Side-chain substitutions in a minibinder for an Actinomycetes regulatory protein

The site on this putative transcriptional regulatory protein from Actinomycetes poses a problem of mixed chemistry. Its helices expose leucines, phenylalanines and small alanines among charged and amide side chains, so a binder has to cover an uneven, oily surface without stranding polar groups away from water. All structures and outcomes here come from computation, and none from measurement.

Target sequence: MATQIAKALLDAPDFIRLGLMLALERRPTEPRARTMFLQVRAQAFGQLVENFREFTPGLTDAHAHQVATYAMAGADGLFIAKEVGGDAVDLVALFELHARAIYDMARRFVEERKKR

Starting minibinder, 94 residues: DNYEFFLLFLAVIYFFGFLEVLREEIKNKEELSKDELKRLKDEAHKLREKFKGLFKEFSKKNGKKPSSKSFKWLKKNFDKYSDDFFKDLYDILD

The two are predicted to dock like this:
């Protein structure tokens, strides 16, 4: 499943590149497409925070926000890494690692609170 | 396992963003050539069909377990955004 999801994204490289360009390229007059892209990400981000709360009982709002922020940043960064590194970057393997790291980080936050 | 749902969720977020960007670009024709818009449309269609398959596979593996609220939101919005996008696209490209 995770491999299939990553491969599906690799089948549409132009749309990922477009999104990254709109996020990063600043222009004297910002295109409306950039504004819409950022609004969609903000709405989805809120739901992602709720998802981490749902999947990790005991996770605080502050930690869920941090986990969601790191998760989004990591996914963005992996796409940039693939664009820069080409064939040297195994995006499928790195998304699997990213997903595992995010889940482990959320669980560790909860465990650390209990020890206190 | 929550890793697969998390990956699916992130992937669909990028897809949502892409659809909103492409909808605006097609409507206004500001950033992309006509050939580039056609290629992006074809990519969006292929990706939509792949995600439909992934949602079905995920539902089989997980049923209505702990991810049901988040899964419902994601599936409903995926269906809505993709349906609205392709309806608008066909109206514009005629």
């Amino acid at each position: 499943m995770a491999t299939q999801i990553a491969k599906a994204l690799l089948d549409a490289p132009d749309f990922i590149r477009l999104g990254l360009m709109l996020a990063l390229e600043r222009r004297p007059t910002e295109p409306r497409a950039r504004t819409m892209f950022l609004q969609v990400r903000a709405q989805a981000f809120g739901q992602l925070v709720e998802n981490f709360r749902e999947f990790t009982p005991g996770l605080t709002d502050a930690h869920a926000h941090q986990v969601a922020t790191y998760a989004m940043a990591g996914a963005d960064g992996l796409f940039i890494a693939k664009e820069v590194g080409g064939d040297a970057v195994d995006l499928v393997a790195l998304f699997e690692l990213h997903a595992r790291a995010i889940y482990d980080m959320a669980r560790r936050f909860v465990e650390e609170r209990k020890k206190r | 396992d929550n890793y697969e749902f998390f990956l699916l969720f992130l992937a669909v977020i990028y897809f949502f963003g892409f659809l909103e960007v492409l909808r605006e670009e097609i409507k206004n024709k500001e950033e992309l050539s006509k050939d580039e818009l056609k290629r992006l449309k074809d990519e969006a269609h292929k990706l939509r069909e792949k995600f439909k398959g992934l949602f079905k596979e995920f539902s089989k593996k997980n049923g209505k377990k702990p991810s049901s609220k988040s899964f419902k939101w994601l599936k409903k919005n995926f269906d809505k955004y993709s349906d609205d996008f392709f309806k608008d696209l066909y109206d514009i490209l005629d």

The binder's first helix makes most of the starting contacts, with its second and third helices adding the rest. Each variant is built on the current lead, initially this design, and compared with it.

Against the current lead, N2L+E31L+E43Q likely ties on binding. On the first helix, L2 keeps the asparagine's contacts with target F55 and Y103 and adds target N51 and F52. Binder loop position 31 stays off the interface, and Q43 only grazes the target. The added packing brings no evident advantage, so the starting design stays.

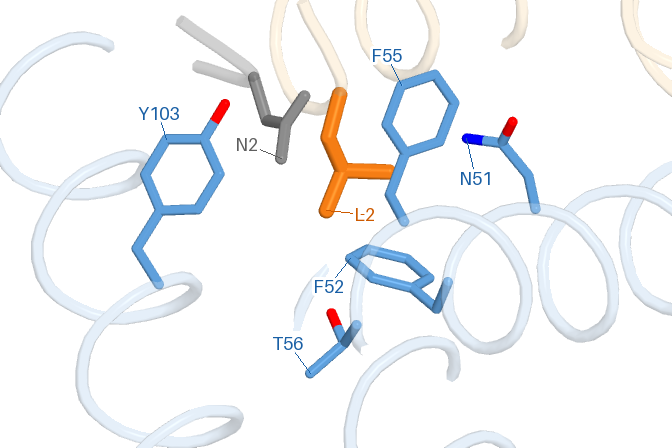
N2L beside target N51, F52, F55 and Y103, with the old side chain gray, the new one orange and target residues blue. Only one of the repeated predictions is pictured each time, with dashes for its possible hydrogen bonds; some don't hold up in repeat predictions, and the text doesn't count them.

Introduced into the binder, E4W+S67A gives a predicted affinity that is conserved. Binder E4 lies against target M1, and the larger tryptophan also reaches target A2, while loop position 67 has no lasting contact in either form. Position 4 seems to accept very different chemistry. Neither substitution is kept.

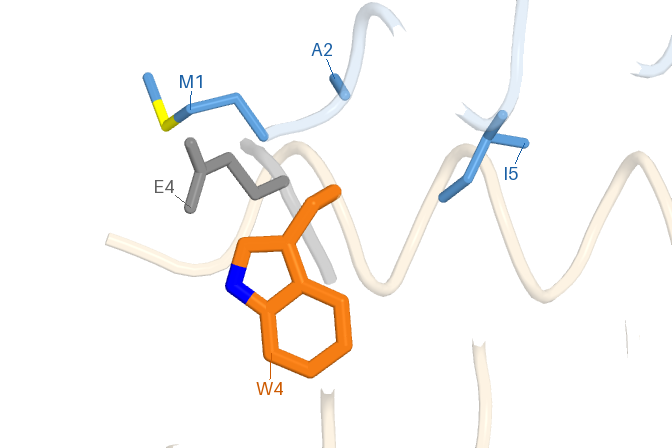
E4W near target M1, A2 and I5.

With Y3F+F15D+V21I+E43S installed, the design is expected to be an inferior binder, and it is dropped. Binder Y3 originally rests on target A99 and Y103, and binder V21 on target L18 and L22. The variant cannot be placed reliably, so its contacts offer no explanation. The charge that F15D adds to a largely nonpolar helix is one possible cost.

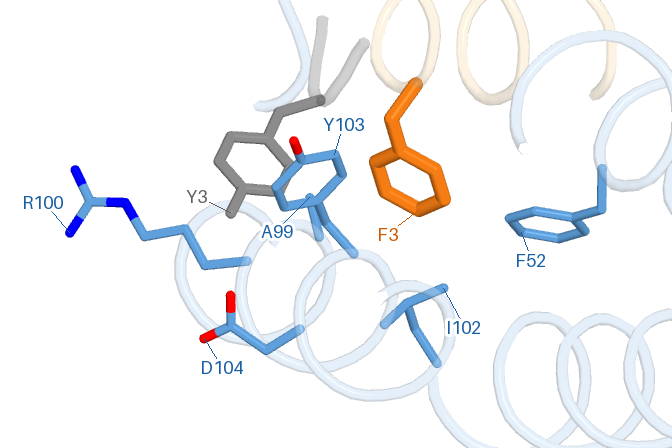
Y3F among target A99, R100 and Y103.

For binding to the target, L8A+L47I+W73Y+Y81H is predicted to be strongly detrimental. In the current lead, binder L47 meets target F15, and W73 on the third helix covers target A44 and Q47. No dependable bound arrangement emerges for the variant, which is discarded. Shrinking several side chains may weaken the interface or the binder's own core.

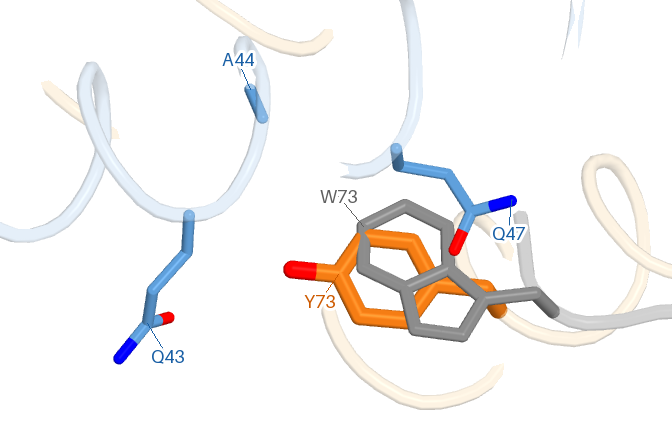
W73Y beside target Q43, A44 and Q47.

Next is Y3Q+Y14R, and the computed verdict is neutral. Binder Q3 still lies on target A99 and Y103. At binder position 14, a hydrogen bond to target D76 becomes a salt bridge, but the arginine also sits near the like charge of target R41. Attraction and repulsion may offset each other. The current lead is unchanged.

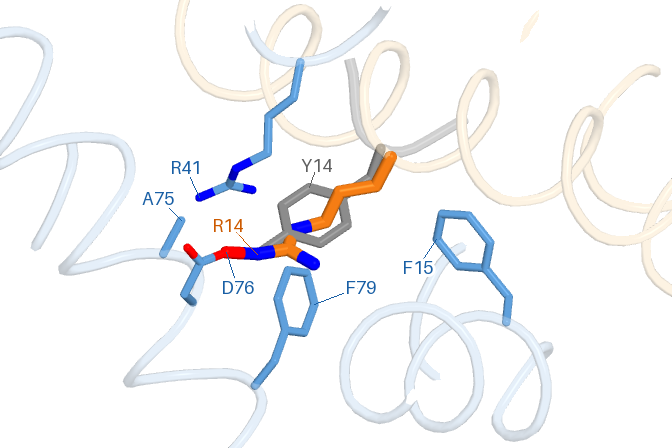
Y14R with target F15, R41, D76 and F79.

On this prediction, E4Y+F5D+L8M+W73L would make binding much weaker, and it is set aside. It removes the binder rings that meet target N51 (from F5) and target A44 and Q47 (from W73), and yields no trustworthy complex. Aspartate is also a poor helix former, though no single substitution can be blamed.

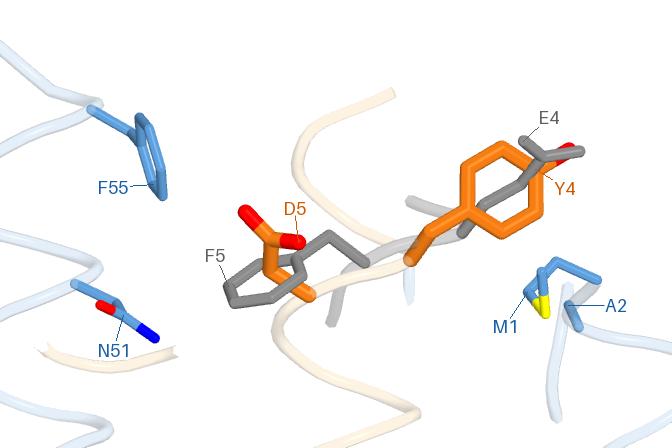
E4Y+F5D near target M1, A2, N51 and F55.

Against the current lead, F18Q+L47R+F51L likely wins on binding. Binder Q18 gives up the ring's contacts with target F15 and L18. On the second helix, position 47 leaves target F15, and its arginine hydrogen-bonds to the backbone of target A8 and lies against target D11. Binder L51 just brushes target A8. A long polar side chain plausibly suits this acidic spot, but the substitutions are not separated. All three enter the current lead.

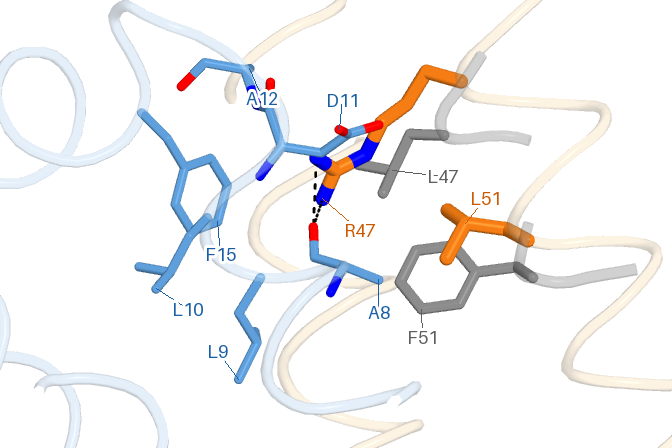
L47R+F51L beside target A8, D11 and F15.

Introducing Y3E+E4D+E20Q+R47M leaves the modelled affinity about the same. Binder E3 keeps target A99 and R100 as neighbours, the shorter D4 loses a hydrogen bond to the backbone of target A2, and Q20 extends to target V40. Binder M47 exchanges the arginine's polar contacts for target L9, A12, F15 and I16. Gains and losses may cancel, and nothing is carried forward.

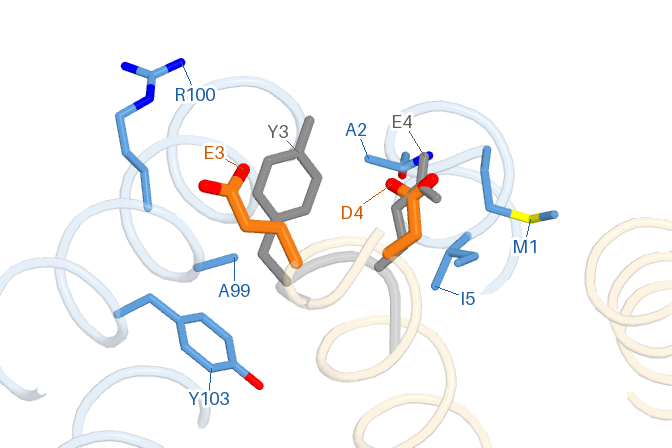
Y3E+E4D with target M1, A2, A99 and R100.

With E4W+F5E+F15L+S68T installed, the design is predicted to be a far inferior binder, with no credible placement on the target. In the current lead, which stays, binder F5 touches target N51 and binder S68 touches target E54. E4W is tolerated in an earlier variant, so suspicion falls on the others, particularly another acid at position 5.

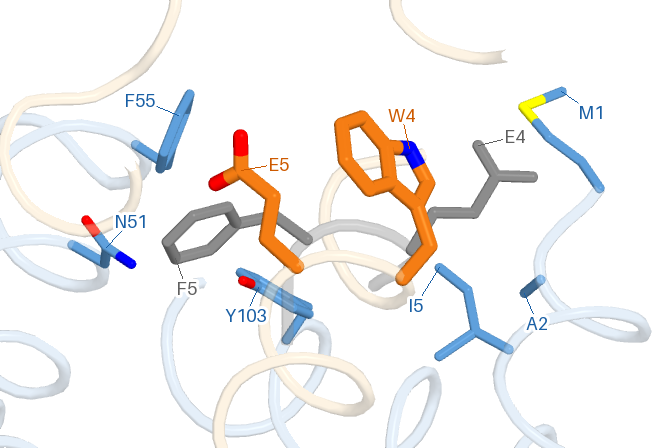
E4W+F5E near target M1, A2, N51 and F55.

For binding to the target, F16L+E43A is computed to be neutral. Binder F16 rests on target V40, which leucine scarcely reaches, and position 43 has no steady partner before or after. The ring at position 16 therefore looks dispensable, but the variant is not adopted.

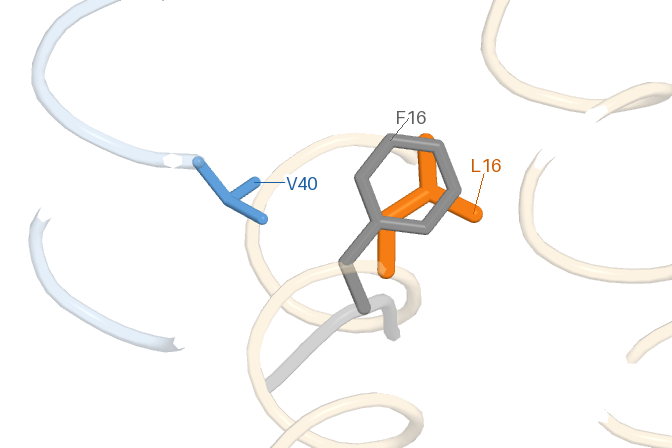
F16L beside target V40.

For R47K+F58W, the predicted verdict is neutral. Binder K47 hydrogen-bonds to the target backbone at D11, where arginine uses A8, so one long cation apparently stands in for another. Binder W58 meets only target M1, as the phenylalanine does. The current lead stands.

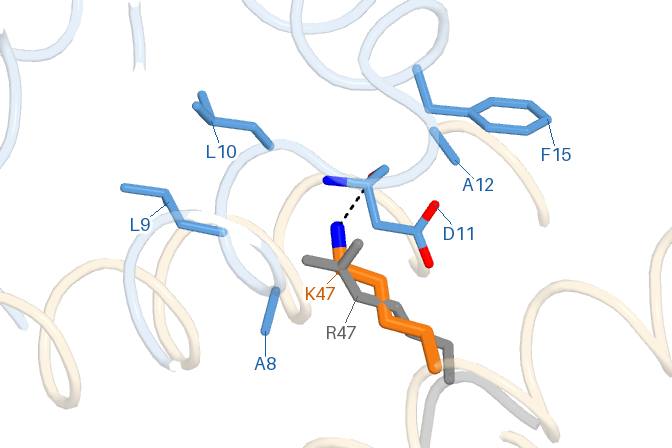
R47K with target A8, D11 and A12.

On this prediction, F5L+F9R+F16M would make binding far weaker, and it is rejected. Binder F9 sits on target A44 and L48, a nonpolar patch that offers arginine no compensation for lost water. That is a plausible cause, but the variant has no reliable bound structure, and binder F5 again loses its ring.

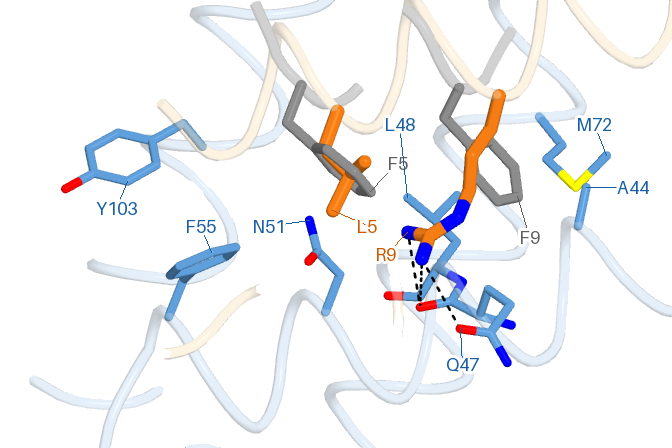
F9R+F5L among target A44, L48, N51 and F55.

Against the current lead, Y3E+Y14D likely ties on binding. Binder E3 lies on target A99 and R100. Binder Y14 touches target L9 and F79 and hydrogen-bonds to target D76, whereas the short aspartate reaches only target I16. The contacts do not explain why so much can be shed without a net loss. The pair is not kept.

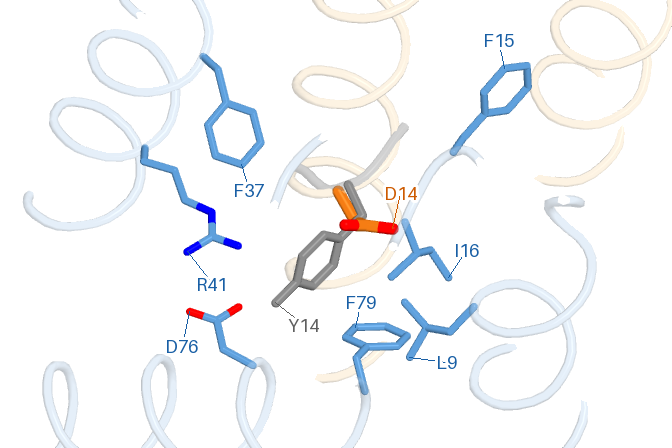
Y14D near target L9, I16, D76 and F79.

Introduced alone, Y3E gives a predicted affinity that is improved, and it joins the current lead. The glutamate stays on target A99 and R100, while giving up target A2 and Y103 and the tyrosine's hydrogen bond to R100. A negative charge may suit both that arginine and the start of the binder's helix, although no salt bridge appears. In hindsight, the companions of Y3E in the earlier ties, Y14D in one and E4D+E20Q+R47M in the other, probably cancel its benefit.

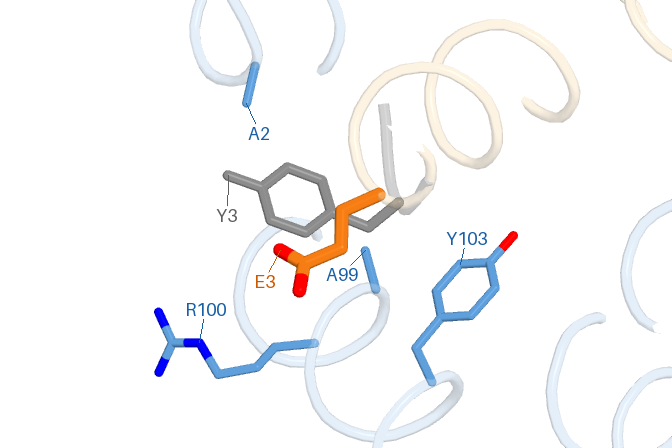
Y3E beside target A2, A99, R100 and Y103.

With L7I+L10K+Q18R+E57D installed, the design is expected to be a much poorer binder, and it is dropped. Binder L7 nestles among target A2, I5, F95 and A99, and binder L10 among target M72, A75 and F95. Burying lysine there seems the likeliest problem, though the variant's placement is too uncertain to confirm it.

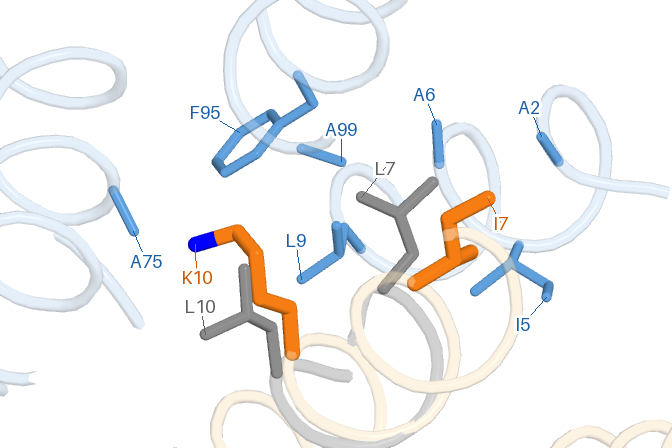
L10K+L7I, with the variant laid onto the earlier design's pose, near target I5, A75, F95 and A99.

For binding to the target, N2L+F16M+G17A+N77Q is predicted to be beneficial. Binder L2 keeps target F55 and Y103, M16 keeps target V40, and Q77 only skims target Q43. Binder G17 hardly reaches target F37, whereas alanine settles against both F37 and V40. Its methyl may fill a gap and steady the helix, but it is not tested alone. Binder E24 also gains a salt bridge to target R32. All four substitutions are carried forward.

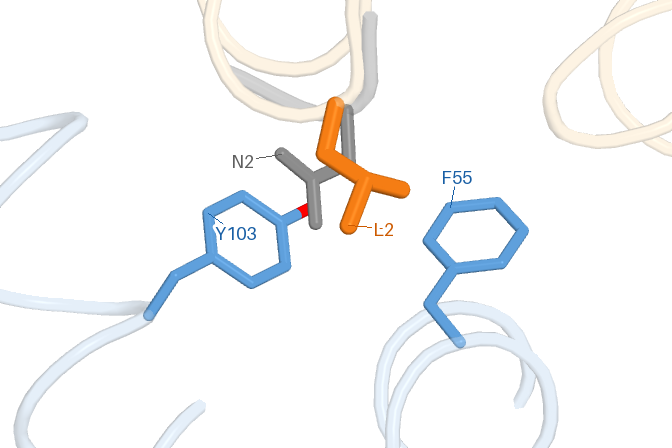
N2L beside target F55 and Y103.

Next is L10F, and the computed verdict is a large loss. Binder L10 touches target A75 and F95, and the ring adds target L48, A71 and M72. Meanwhile binder F6 loses target L48 and F52, and binder F5 loses target F55. The larger side chain appears to gain its contacts by displacing its neighbours. Leucine stays.

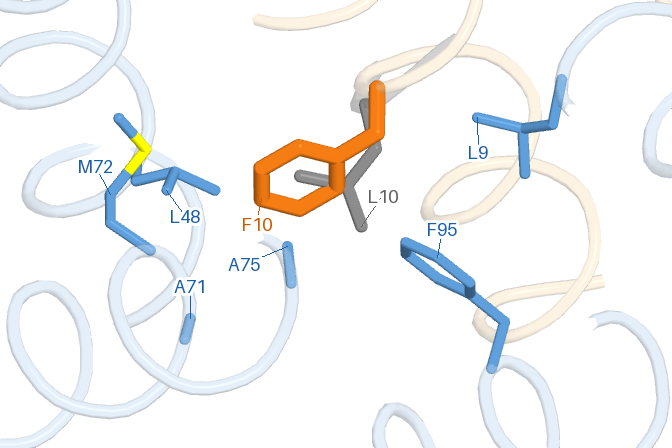
L10F among target L48, A71, M72, A75 and F95.

On this prediction, Y14W+K65I would make binding stronger, and it becomes the current lead. Binder W14 forfeits the tyrosine's hydrogen bonds to target D76, keeps target L9, I16 and F79, and adds target F15 and F37. In a binder loop, I65 reaches target F55, where lysine has no steady contact. Both extend nonpolar coverage, and either could account for the gain.

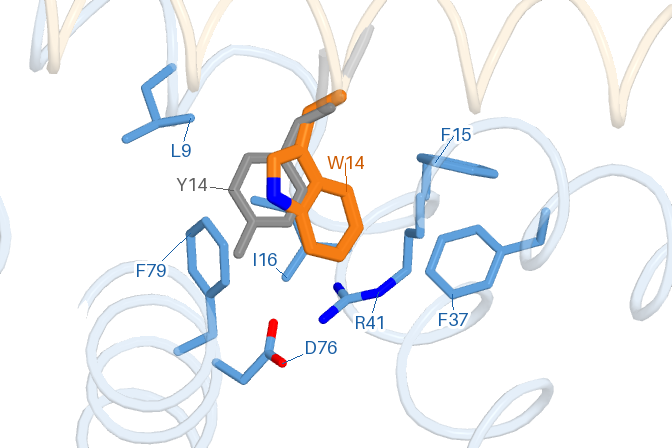
Y14W with target L9, F15, I16, F37, D76 and F79.

This last variant is the best overall, and it is predicted to bind far better than the start, with a confidently modelled interface. It carries N2L+Y3E+Y14W+F16M+G17A+F18Q+L47R+F51L+K65I+N77Q.

Final sequence: DLEEFFLLFLAVIWFMAQLEVLREEIKNKEELSKDELKRLKDEAHKRREKLKGLFKEFSKKNGKIPSSKSFKWLKKQFDKYSDDFFKDLYDILD

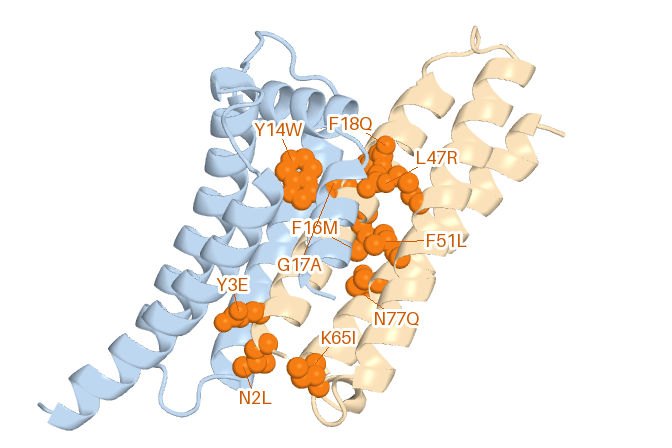
The whole final complex, with the target pale blue, the binder pale orange and the side chains that differ from the start as orange spheres.

The predictions favor a binder whose first helix presents a closely fitted nonpolar face. Binder F6, L7, F9 and L10 carry its centre, against target residues including L48 and F95. Size matters along this face: position 10 prefers leucine to phenylalanine, while the favored combinations place a broad tryptophan at 14 and a small alanine at 17, both against target F15 and F37. Binder L2, F5 and I65 cover target F55, and binder W73 covers target Q43 and Q47.

Around that face, the predictions favor polar partners. Glutamate at binder position 3, beside target R100, is the only gain traced to a single substitution. The final model also pairs binder E24 with target R32, binder K50 with target D11, and binder S70 with target N51 and E54, though these positions are never varied. Binder positions 4, 16 and 47 appear more permissive.

The clearest thing to avoid is extra bulk at binder position 10, even when it adds contacts. With less certainty, because these changes come only in groups, the predictions also disfavor charges at binder positions 9 and 10 and the replacement of binder F5, F15 or W73.